# Mutational analysis of a minibinder against a Flavobacteriales RNA polymerase

The target is an RNA polymerase, possibly a single domain of it, from unclassified Flavobacteriales.

Target sequence: MKTQNSTYHIKTDMILAEQIEIDLAKKDLSKFSVLYERYYLQIFKFIYQRVETELQAAEICSDVFIKVMENLKTYKTSEIPFASWLYRIARNTIYTNYKQGKKFRQVNFSSNDLINLTEETYEEQLDKLGIVVEALKKLSHEETELIEMKYFEKRTYFEISNIMGITENNAKIKTFRVIQKLKQLTKLAL

Starting minibinder: MLSPAEVHARIAGDEEFAEELDEAINRKVKSIEDFIKFHKGLIKVLRAYKKGEITAEEFKEKVLSL

This is the structural model for those sequences.
Amino acid sequence: MKTQNSTYHIKTDMILAEQIEIDLAKKDLSKFSVLYERYYLQIFKFIYQRVETELQAAEICSDVFIKVMENLKTYKTSEIPFASWLYRIARNTIYTNYKQGKKFRQVNFSSNDLINLTEETYEEQLDKLGIVVEALKKLSHEETELIEMKYFEKRTYFEISNIMGITENNAKIKTFRVIQKLKQLTKLAL
Amino acid sequence: MLSPAEVHARIAGDEEFAEELDEAINRKVKSIEDFIKFHKGLIKVLRAYKKGEITAEEFKEKVLSL
Repeated sequence: MKTQNSTYHIKTDMILAEQIEIDLAKKDLSKFSVLYERYYLQIFKFIYQRVETELQAAEICSDVFIKVMENLKTYKTSEIPFASWLYRIARNTIYTNYKQGKKFRQVNFSSNDLINLTEETYEEQLDKLGIVVEALKKLSHEETELIEMKYFEKRTYFEISNIMGITENNAKIKTFRVIQKLKQLTKLAL
Repeated sequence: MLSPAEVHARIAGDEEFAEELDEAINRKVKSIEDFIKFHKGLIKVLRAYKKGEITAEEFKEKVLSL
């Protein structure tokens, strides 16, 4: 059975086929429908995790794909993987709505997401979930994004770096600092 | 696995609407210009629905008329 490298990106042997589809879509936008169908749901889910309502997520998702269509001719596969480019546009569109003085809901964490993060921060994890939740509330927006992408969505640092427009090493260092901050915050609560 | 039509049908509270919407989109949206126009209109209808300015039935009617 195949090992998924990332839930959010196609397999390596399919990357060339996708590049052909993208090149066709640059020249004839009626060919874009294959890419739209492939990525719509995952982009929608990415947005929905970061906003309060399904209606907000649908609105922002439409805006994202308008921007994708408007900028497809300038997209370069040599600079960024296509999926990461889509997520970057989605992230930036969500941020623009946040910057306009409107707050999206606080991040909702599933029990499994919290358990995985707690295991990264502690050896004996179950009794400390409430303390971790309180510590998560003290993170900045950027710190929260790093935790969301790395530990809840299980993205690689390569993907995170491309989505955030930073170096892979910088993504690693910043994420390490967030984990250390969480450890300190949970230690103080004990 | 939700399609765009299925997402908007769920938003309207009528899962059977998905097939009707999908057929309308496939018939009407043939170019990048059609796609952009459709989605710009869809954003406006979604905003009105979110604000409580239109009903679910009005939402479906307005979306089909885009």

All structures and effects on binding described here are computed, so they are presumably sensible estimates but are not measurements.

1. The first variant combines Ile32→Ser and Phe35→Leu in helix 3 of the binder. Ile32 rests against target Leu29 and Met69, and Phe35 against target Tyr36, Phe65 and Met69. The pair is predicted to be harmless but no improvement, and the starting design is kept. Ser32 only grazes target Ser30, while Leu35 retains Tyr36 and Met69. Other contacts shift, with binder Val29 and His39 now leaning on target Tyr36, which may offset the lost packing.

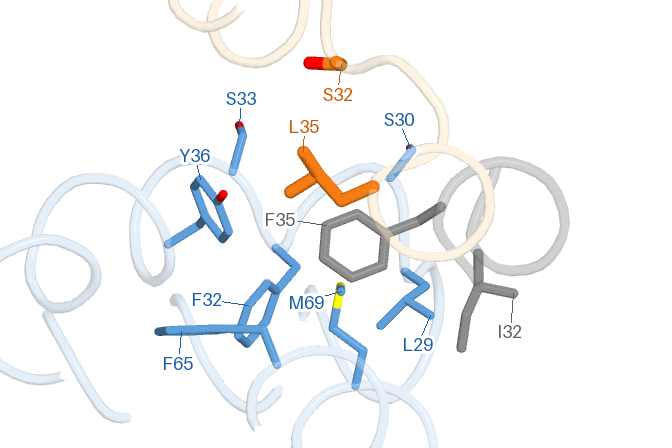
Ile32→Ser and Phe35→Leu, with old side chains in gray, new ones in orange, and target residues including Leu29, Tyr36, Phe65 and Met69 in blue. Each close-up shows one of several predicted models, with close polar atoms joined by dashes; a bond that most other predictions lack is treated as absent in the text.

2. Val7→Thr alters a helix 1 residue that lies against target Tyr40 and Phe44. Predicted affinity falls sharply, and the mutation is dropped. The model cannot place the variant with confidence. Threonine is close to valine in shape, so the likely cost is a hydroxyl group where the aromatic rings favor a methyl.

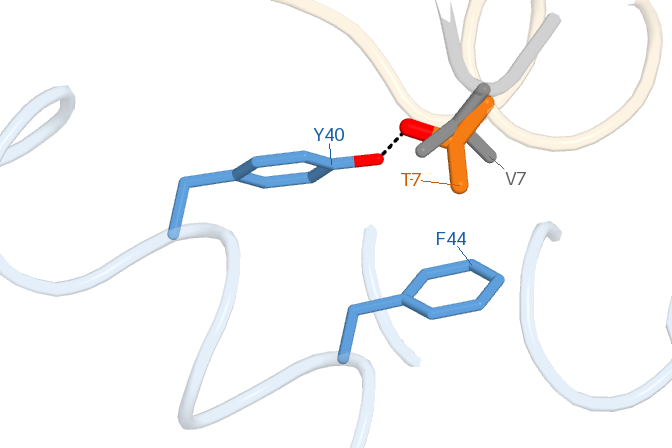
Val7→Thr beside target Tyr40 and Phe44.

3. Arg10→Leu replaces the helix 1 residue that forms a salt bridge with target Glu54. This is expected to hurt badly, so arginine stays. No reliable binding geometry emerges, but leucine cannot pair with a carboxylate, and the missing positive charge is a plausible cause.

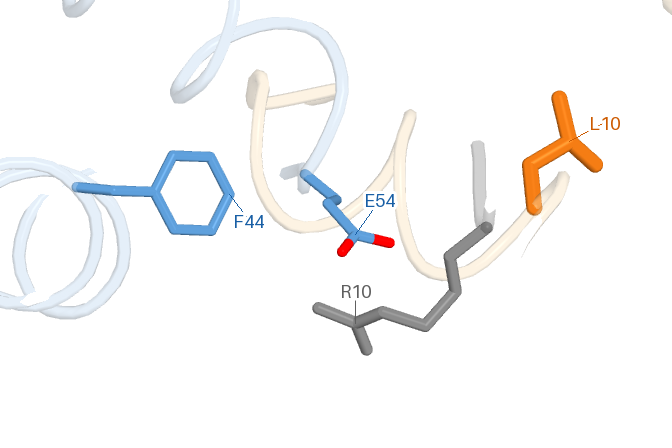
Arg10→Leu, laid onto the earlier design's pose, with target Phe44 and Glu54.

4. His39→Ser changes a helix 3 residue that hydrogen-bonds to target Tyr36 and Ser62 and sits against Ser62 and Ile66. By the model, the variant is far less likely to bind, and it is set aside. Ser39 keeps only the contact with Ile66. Although serine can form hydrogen bonds, it is probably too short to bridge the partners that the histidine ring reaches.

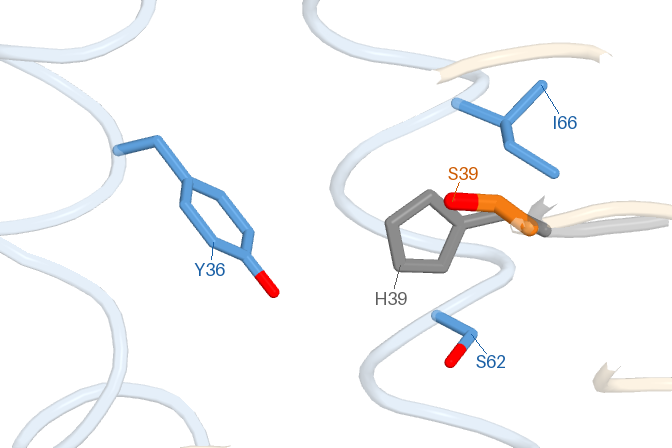
His39→Ser with target Tyr36, Ser62 and Ile66.

5. At the start of helix 1, Leu2→Ile modifies a residue that only brushes target Tyr40 and Leu41. Predicted affinity is essentially unchanged, and the starting design remains the best design so far. Ile2 makes glancing contact with Leu41, and binder Arg10 adds packing against target Glu54. Exchanging similar side chains at the rim presumably matters little.

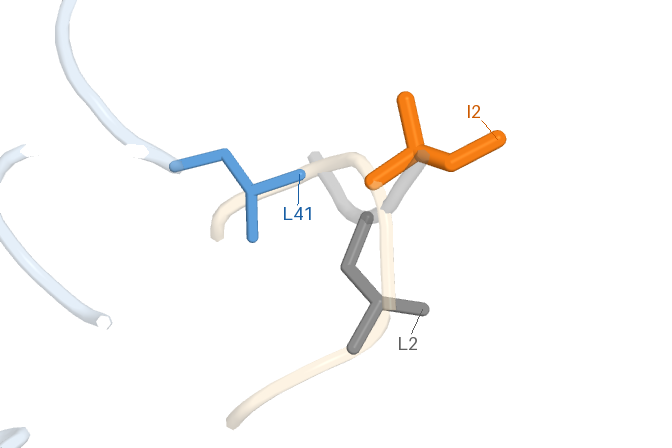
Leu2→Ile near target Leu41.

6. Ile11→Leu makes the reverse exchange further along helix 1, where isoleucine contacts target Glu54 and Leu55. The mutation is predicted to be very harmful and is not kept. The position of the binder becomes uncertain, leaving no contacts to explain the loss. Since the two residues are isomers, side-chain shape may matter here.

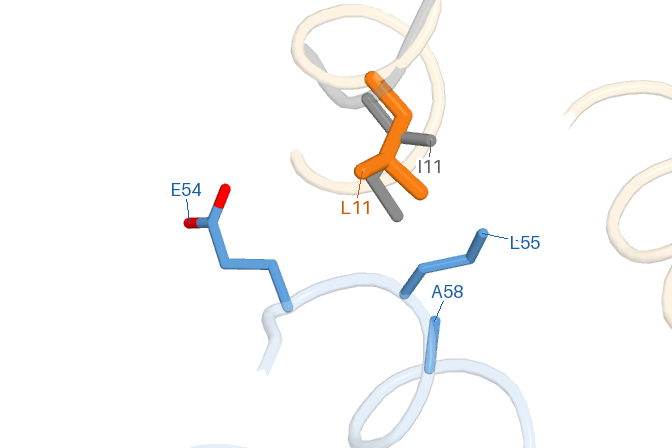
Ile11→Leu with target Glu54, Leu55 and Ala58.

7. In helix 3, Ile43→Asn puts an amide where isoleucine lies over target Ser62 and Asp63. Predicted affinity drops steeply, and isoleucine is retained. Asn43 touches target Glu59 and hydrogen-bonds to its backbone and to Asp63. These bonds probably fail to repay the cost of stripping water from the amide and losing the nonpolar packing. A polar patch of target does not always call for a polar partner.

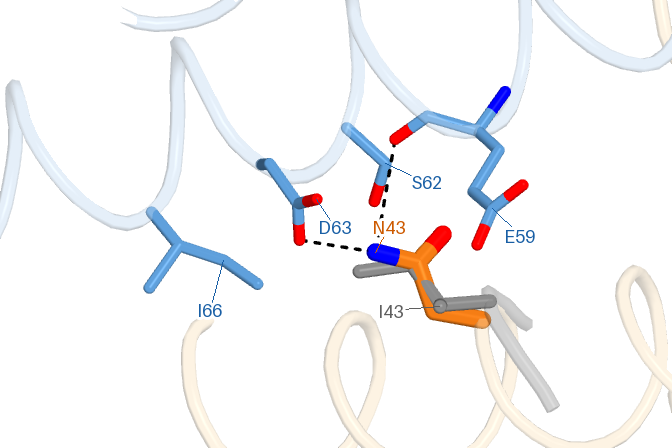
Ile43→Asn among target Glu59, Ser62, Asp63 and Ile66.

8. Ile43→Met is paired with Tyr49→Asp, both in helix 3. Ile43 meets target Ser62 and Asp63, and Tyr49 covers target Leu55. Together the mutations are expected to hurt greatly, and neither is carried forward. The model finds no dependable arrangement for the complex. Aspartate may be a poor match for Leu55 and the acidic target residues nearby, but its effect cannot be separated from that of the methionine.

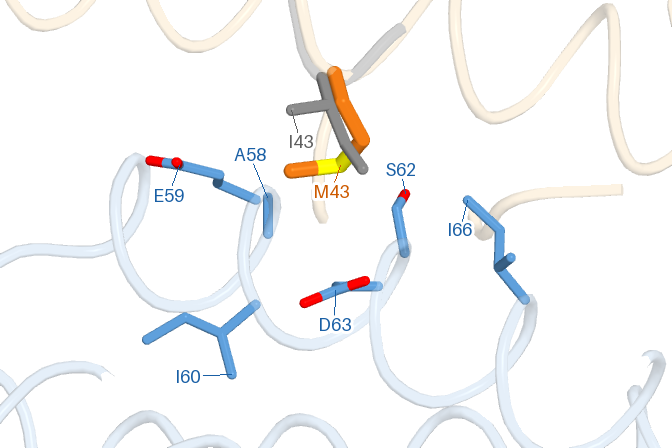
Ile43→Met, laid onto the earlier design's pose, with target residues including Glu59, Ser62 and Asp63.

9. Tyr49→Pro changes only the binder residue that covers target Leu55. The model makes this variant much less likely to bind, and it is discarded. Its contacts cannot be assigned with confidence. Proline removes the aromatic ring and lacks a backbone amide hydrogen, so it may both uncover Leu55 and distort helix 3.

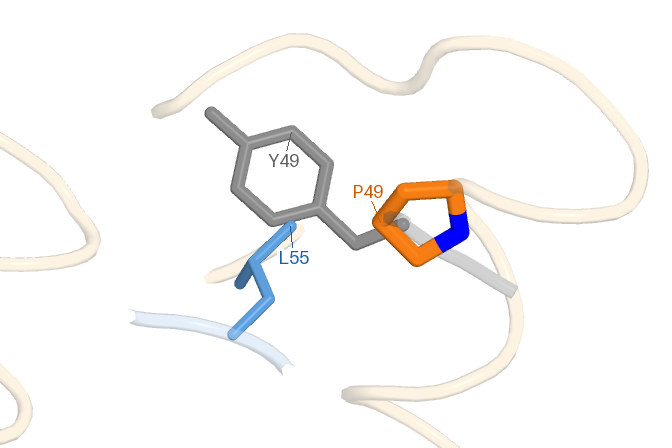
Tyr49→Pro beside target Leu55.

10. Lys40→Arg exchanges one basic residue for another in helix 3, where lysine scarcely reaches target Ile66 and Glu70. The mutation is predicted to be helpful, and the variant becomes the best design so far. Arg40 lies against Ile66 and forms a salt bridge with Glu70. Its longer reach and broad guanidinium group probably turn a marginal contact into a useful one.

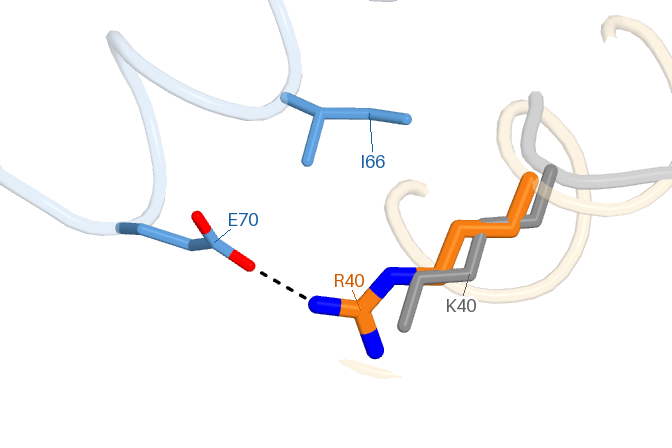
Lys40→Arg with target Ile66 and Glu70.

11. The design carrying Arg40 next receives Arg10→Lys and Phe35→Ala. Arg10 pairs with target Glu54, while Phe35 here nestles among target Leu29, Phe32, Tyr36, Phe65 and Met69. Predicted affinity falls a long way, and the variant is rejected. Lys10 preserves the salt bridge, whereas Ala35 makes no lasting contact with the target. The emptied hydrophobic pocket is the likelier cause, although neither mutation is tested alone.

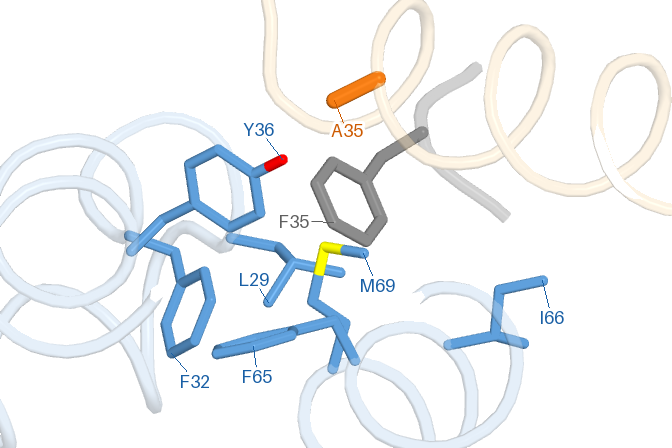
Phe35→Ala among target Leu29, Phe32, Tyr36, Phe65, Ile66 and Met69.

12. Pro4→Leu alters the first turn of helix 1, where proline sits against target Tyr36 and Tyr40. In this design the mutation is predicted to be strongly harmful, so proline stays. With no trustworthy model of the complex, contacts cannot explain the result. One possibility is that, with this surrounding sequence, the rigid ring helps seat the binder's N-terminus.

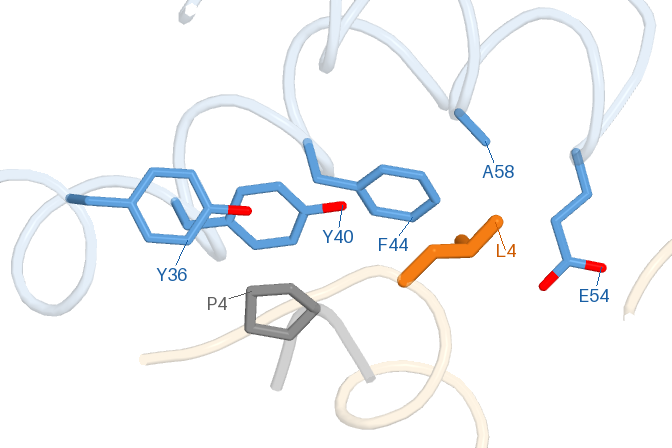
Pro4→Leu with target residues including Tyr36, Tyr40 and Phe44.

13. Leu2→Lys and Arg10→Lys are made together in helix 1. Leu2 lightly touches target Tyr40 and Leu41, and Arg10 pairs with target Glu54. Predicted affinity rises, and both mutations join Arg40 in the best design so far. Lys2 has no stable partner, while Lys10 keeps the salt bridge and also lies along Glu54. Binder Met1 now touches target Tyr36 and makes a backbone hydrogen bond to Glu37, and binder His39 regains the bond to Tyr36 seen in the starting design. A resettled N-terminus may contribute, but the gain cannot be assigned to either mutation.

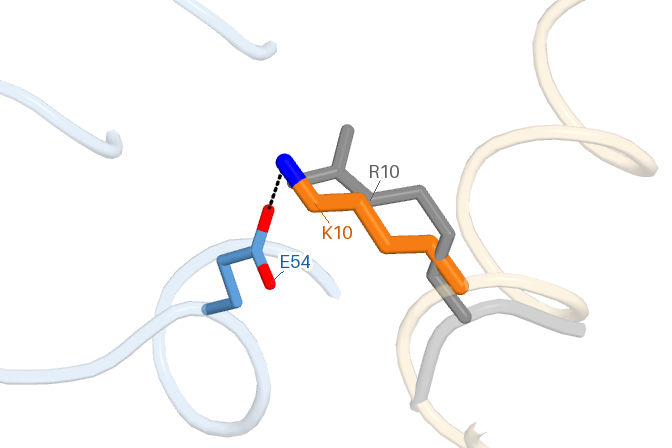
Arg10→Lys beside target Glu54.

14. Pro4→Leu is combined with Ile32→Gly on this new background. Pro4 contacts target Tyr36 and Tyr40, and Ile32 contacts target Leu29 and Met69. The pair is expected neither to help nor to hurt, and is not adopted. Leu4 keeps both tyrosines, Gly32 only skims target Leu29 and Ser30, and binder Phe35 trades target Phe65 for Ser33. Taken with the first variant, this suggests that the Ile32 side chain is dispensable.

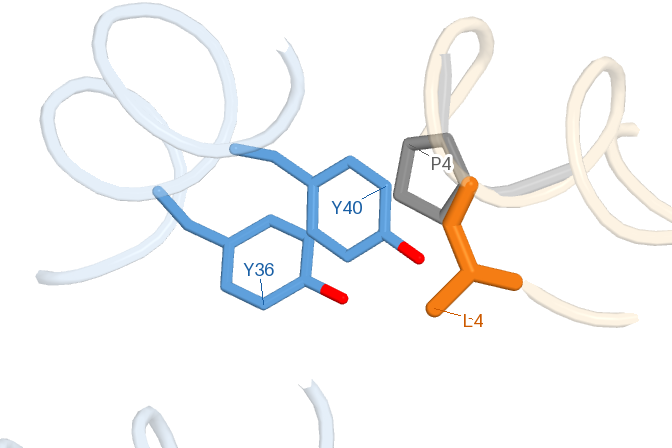
Pro4→Leu with target Tyr36 and Tyr40.

15. Arg40→Glu and Arg47→Phe replace the helix 3 residues that form salt bridges with target Glu70 and Glu59, respectively. By the model, binding becomes far less likely, and both arginines are kept. The variant has no well-defined placement on the target. Glu40 would probably repel Glu70, and Phe47 cannot balance the charge of Glu59, but the share of each in the loss is unknown.

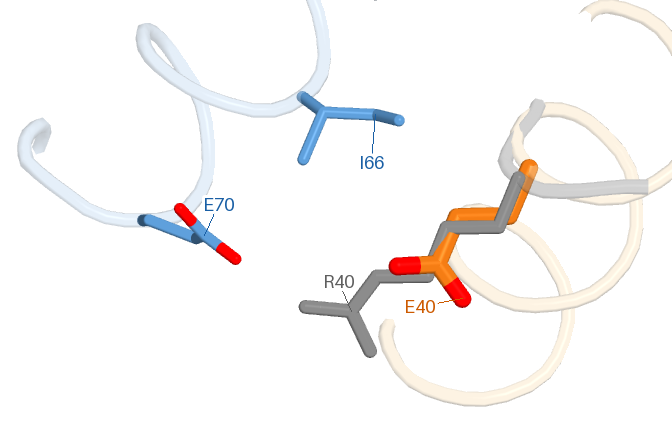
Arg40→Glu, laid onto the earlier design's pose, with target Ile66 and Glu70.

16. Lys30→Met, in a binder loop at the fringe of target Leu29, accompanies Tyr49→Met, where tyrosine rests on target Leu55. The combination is predicted to be very harmful and is dropped. Met30 grazes target Ser30 and Met49 still contacts Leu55, so the contacts do not account for so large a loss. Methionine may be a poor substitute for the flat ring, or the loop may depend on its lysine.

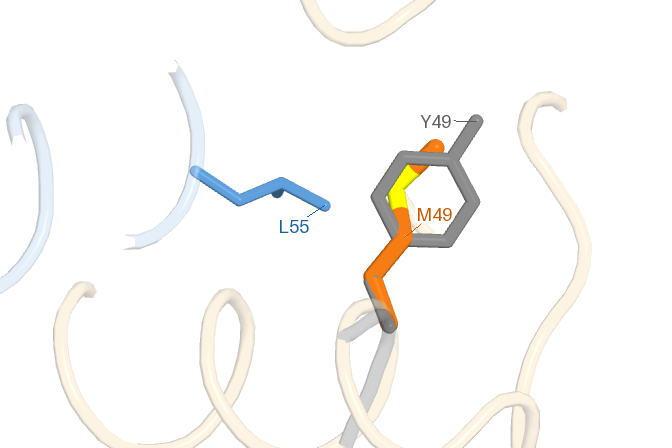
Tyr49→Met beside target Leu55.

17. Pro4→Leu is made alone in the design carrying Lys2, Lys10 and Arg40, where proline meets target Tyr36 and Tyr40. Predicted affinity holds about level, and the best design so far stands. Leu4 contacts both tyrosines, although binder Met1 loses its bond to target Glu37, and binder His8 and Phe35 lose touch with target Ala58 and Phe65, respectively. The contrast with variant 12 suggests that tolerance of leucine depends on binder positions 2 and 10, though variability in the prediction could also contribute.

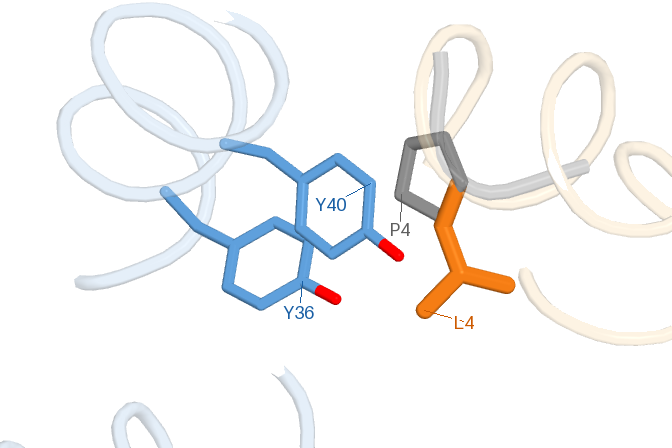
Pro4→Leu alongside target Tyr36 and Tyr40.

The best design overall is variant 13, which carries Leu2→Lys, Arg10→Lys and Lys40→Arg. It is predicted to bind better than the starting design, and its interface is modelled with confidence.

Final sequence: MKSPAEVHAKIAGDEEFAEELDEAINRKVKSIEDFIKFHRGLIKVLRAYKKGEITAEEFKEKVLSL

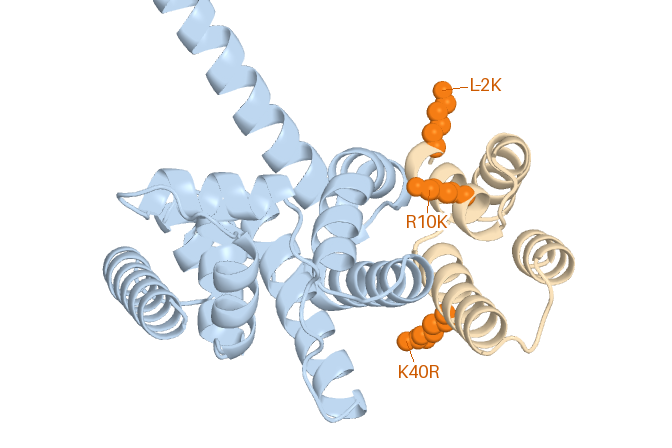
The whole final complex, with the target in pale blue, the binder in pale orange and the side chains that differ from the start as orange spheres.

For this target, the predictions favor a binder that combines well-fitted nonpolar side chains with positive charges facing the target's glutamates. Binder Lys10 pairs with target Glu54, Arg47 and Lys50 with Glu59, and Arg40 with Glu70. Arginine is preferred to lysine at position 40, the only gain traced to a single mutation, while either basic residue makes the salt bridge at position 10. Variants that remove the charge at position 10, or replace the arginines at 40 and 47 together, fare much worse.

In helix 1, the model favors Val7 against target Tyr40 and Phe44, and Ile11 against target Glu54 and Leu55, where even the close substitutes tried are costly. In helix 3, it favors His39 bridging target Tyr36 and Ser62, and nonpolar Ile43 over target Ser62 and Asp63. On less direct evidence, it also favors Tyr49 over target Leu55 and a large hydrophobic residue at position 35, phenylalanine or perhaps leucine, in the pocket around target Tyr36 and Met69. Binder positions 2 and 32 appear permissive, and position 4 accepts leucine only in some sequence contexts. The predictions argue against placing polar residues at positions 7 and 43, small ones at 35 and 39, or proline at 49.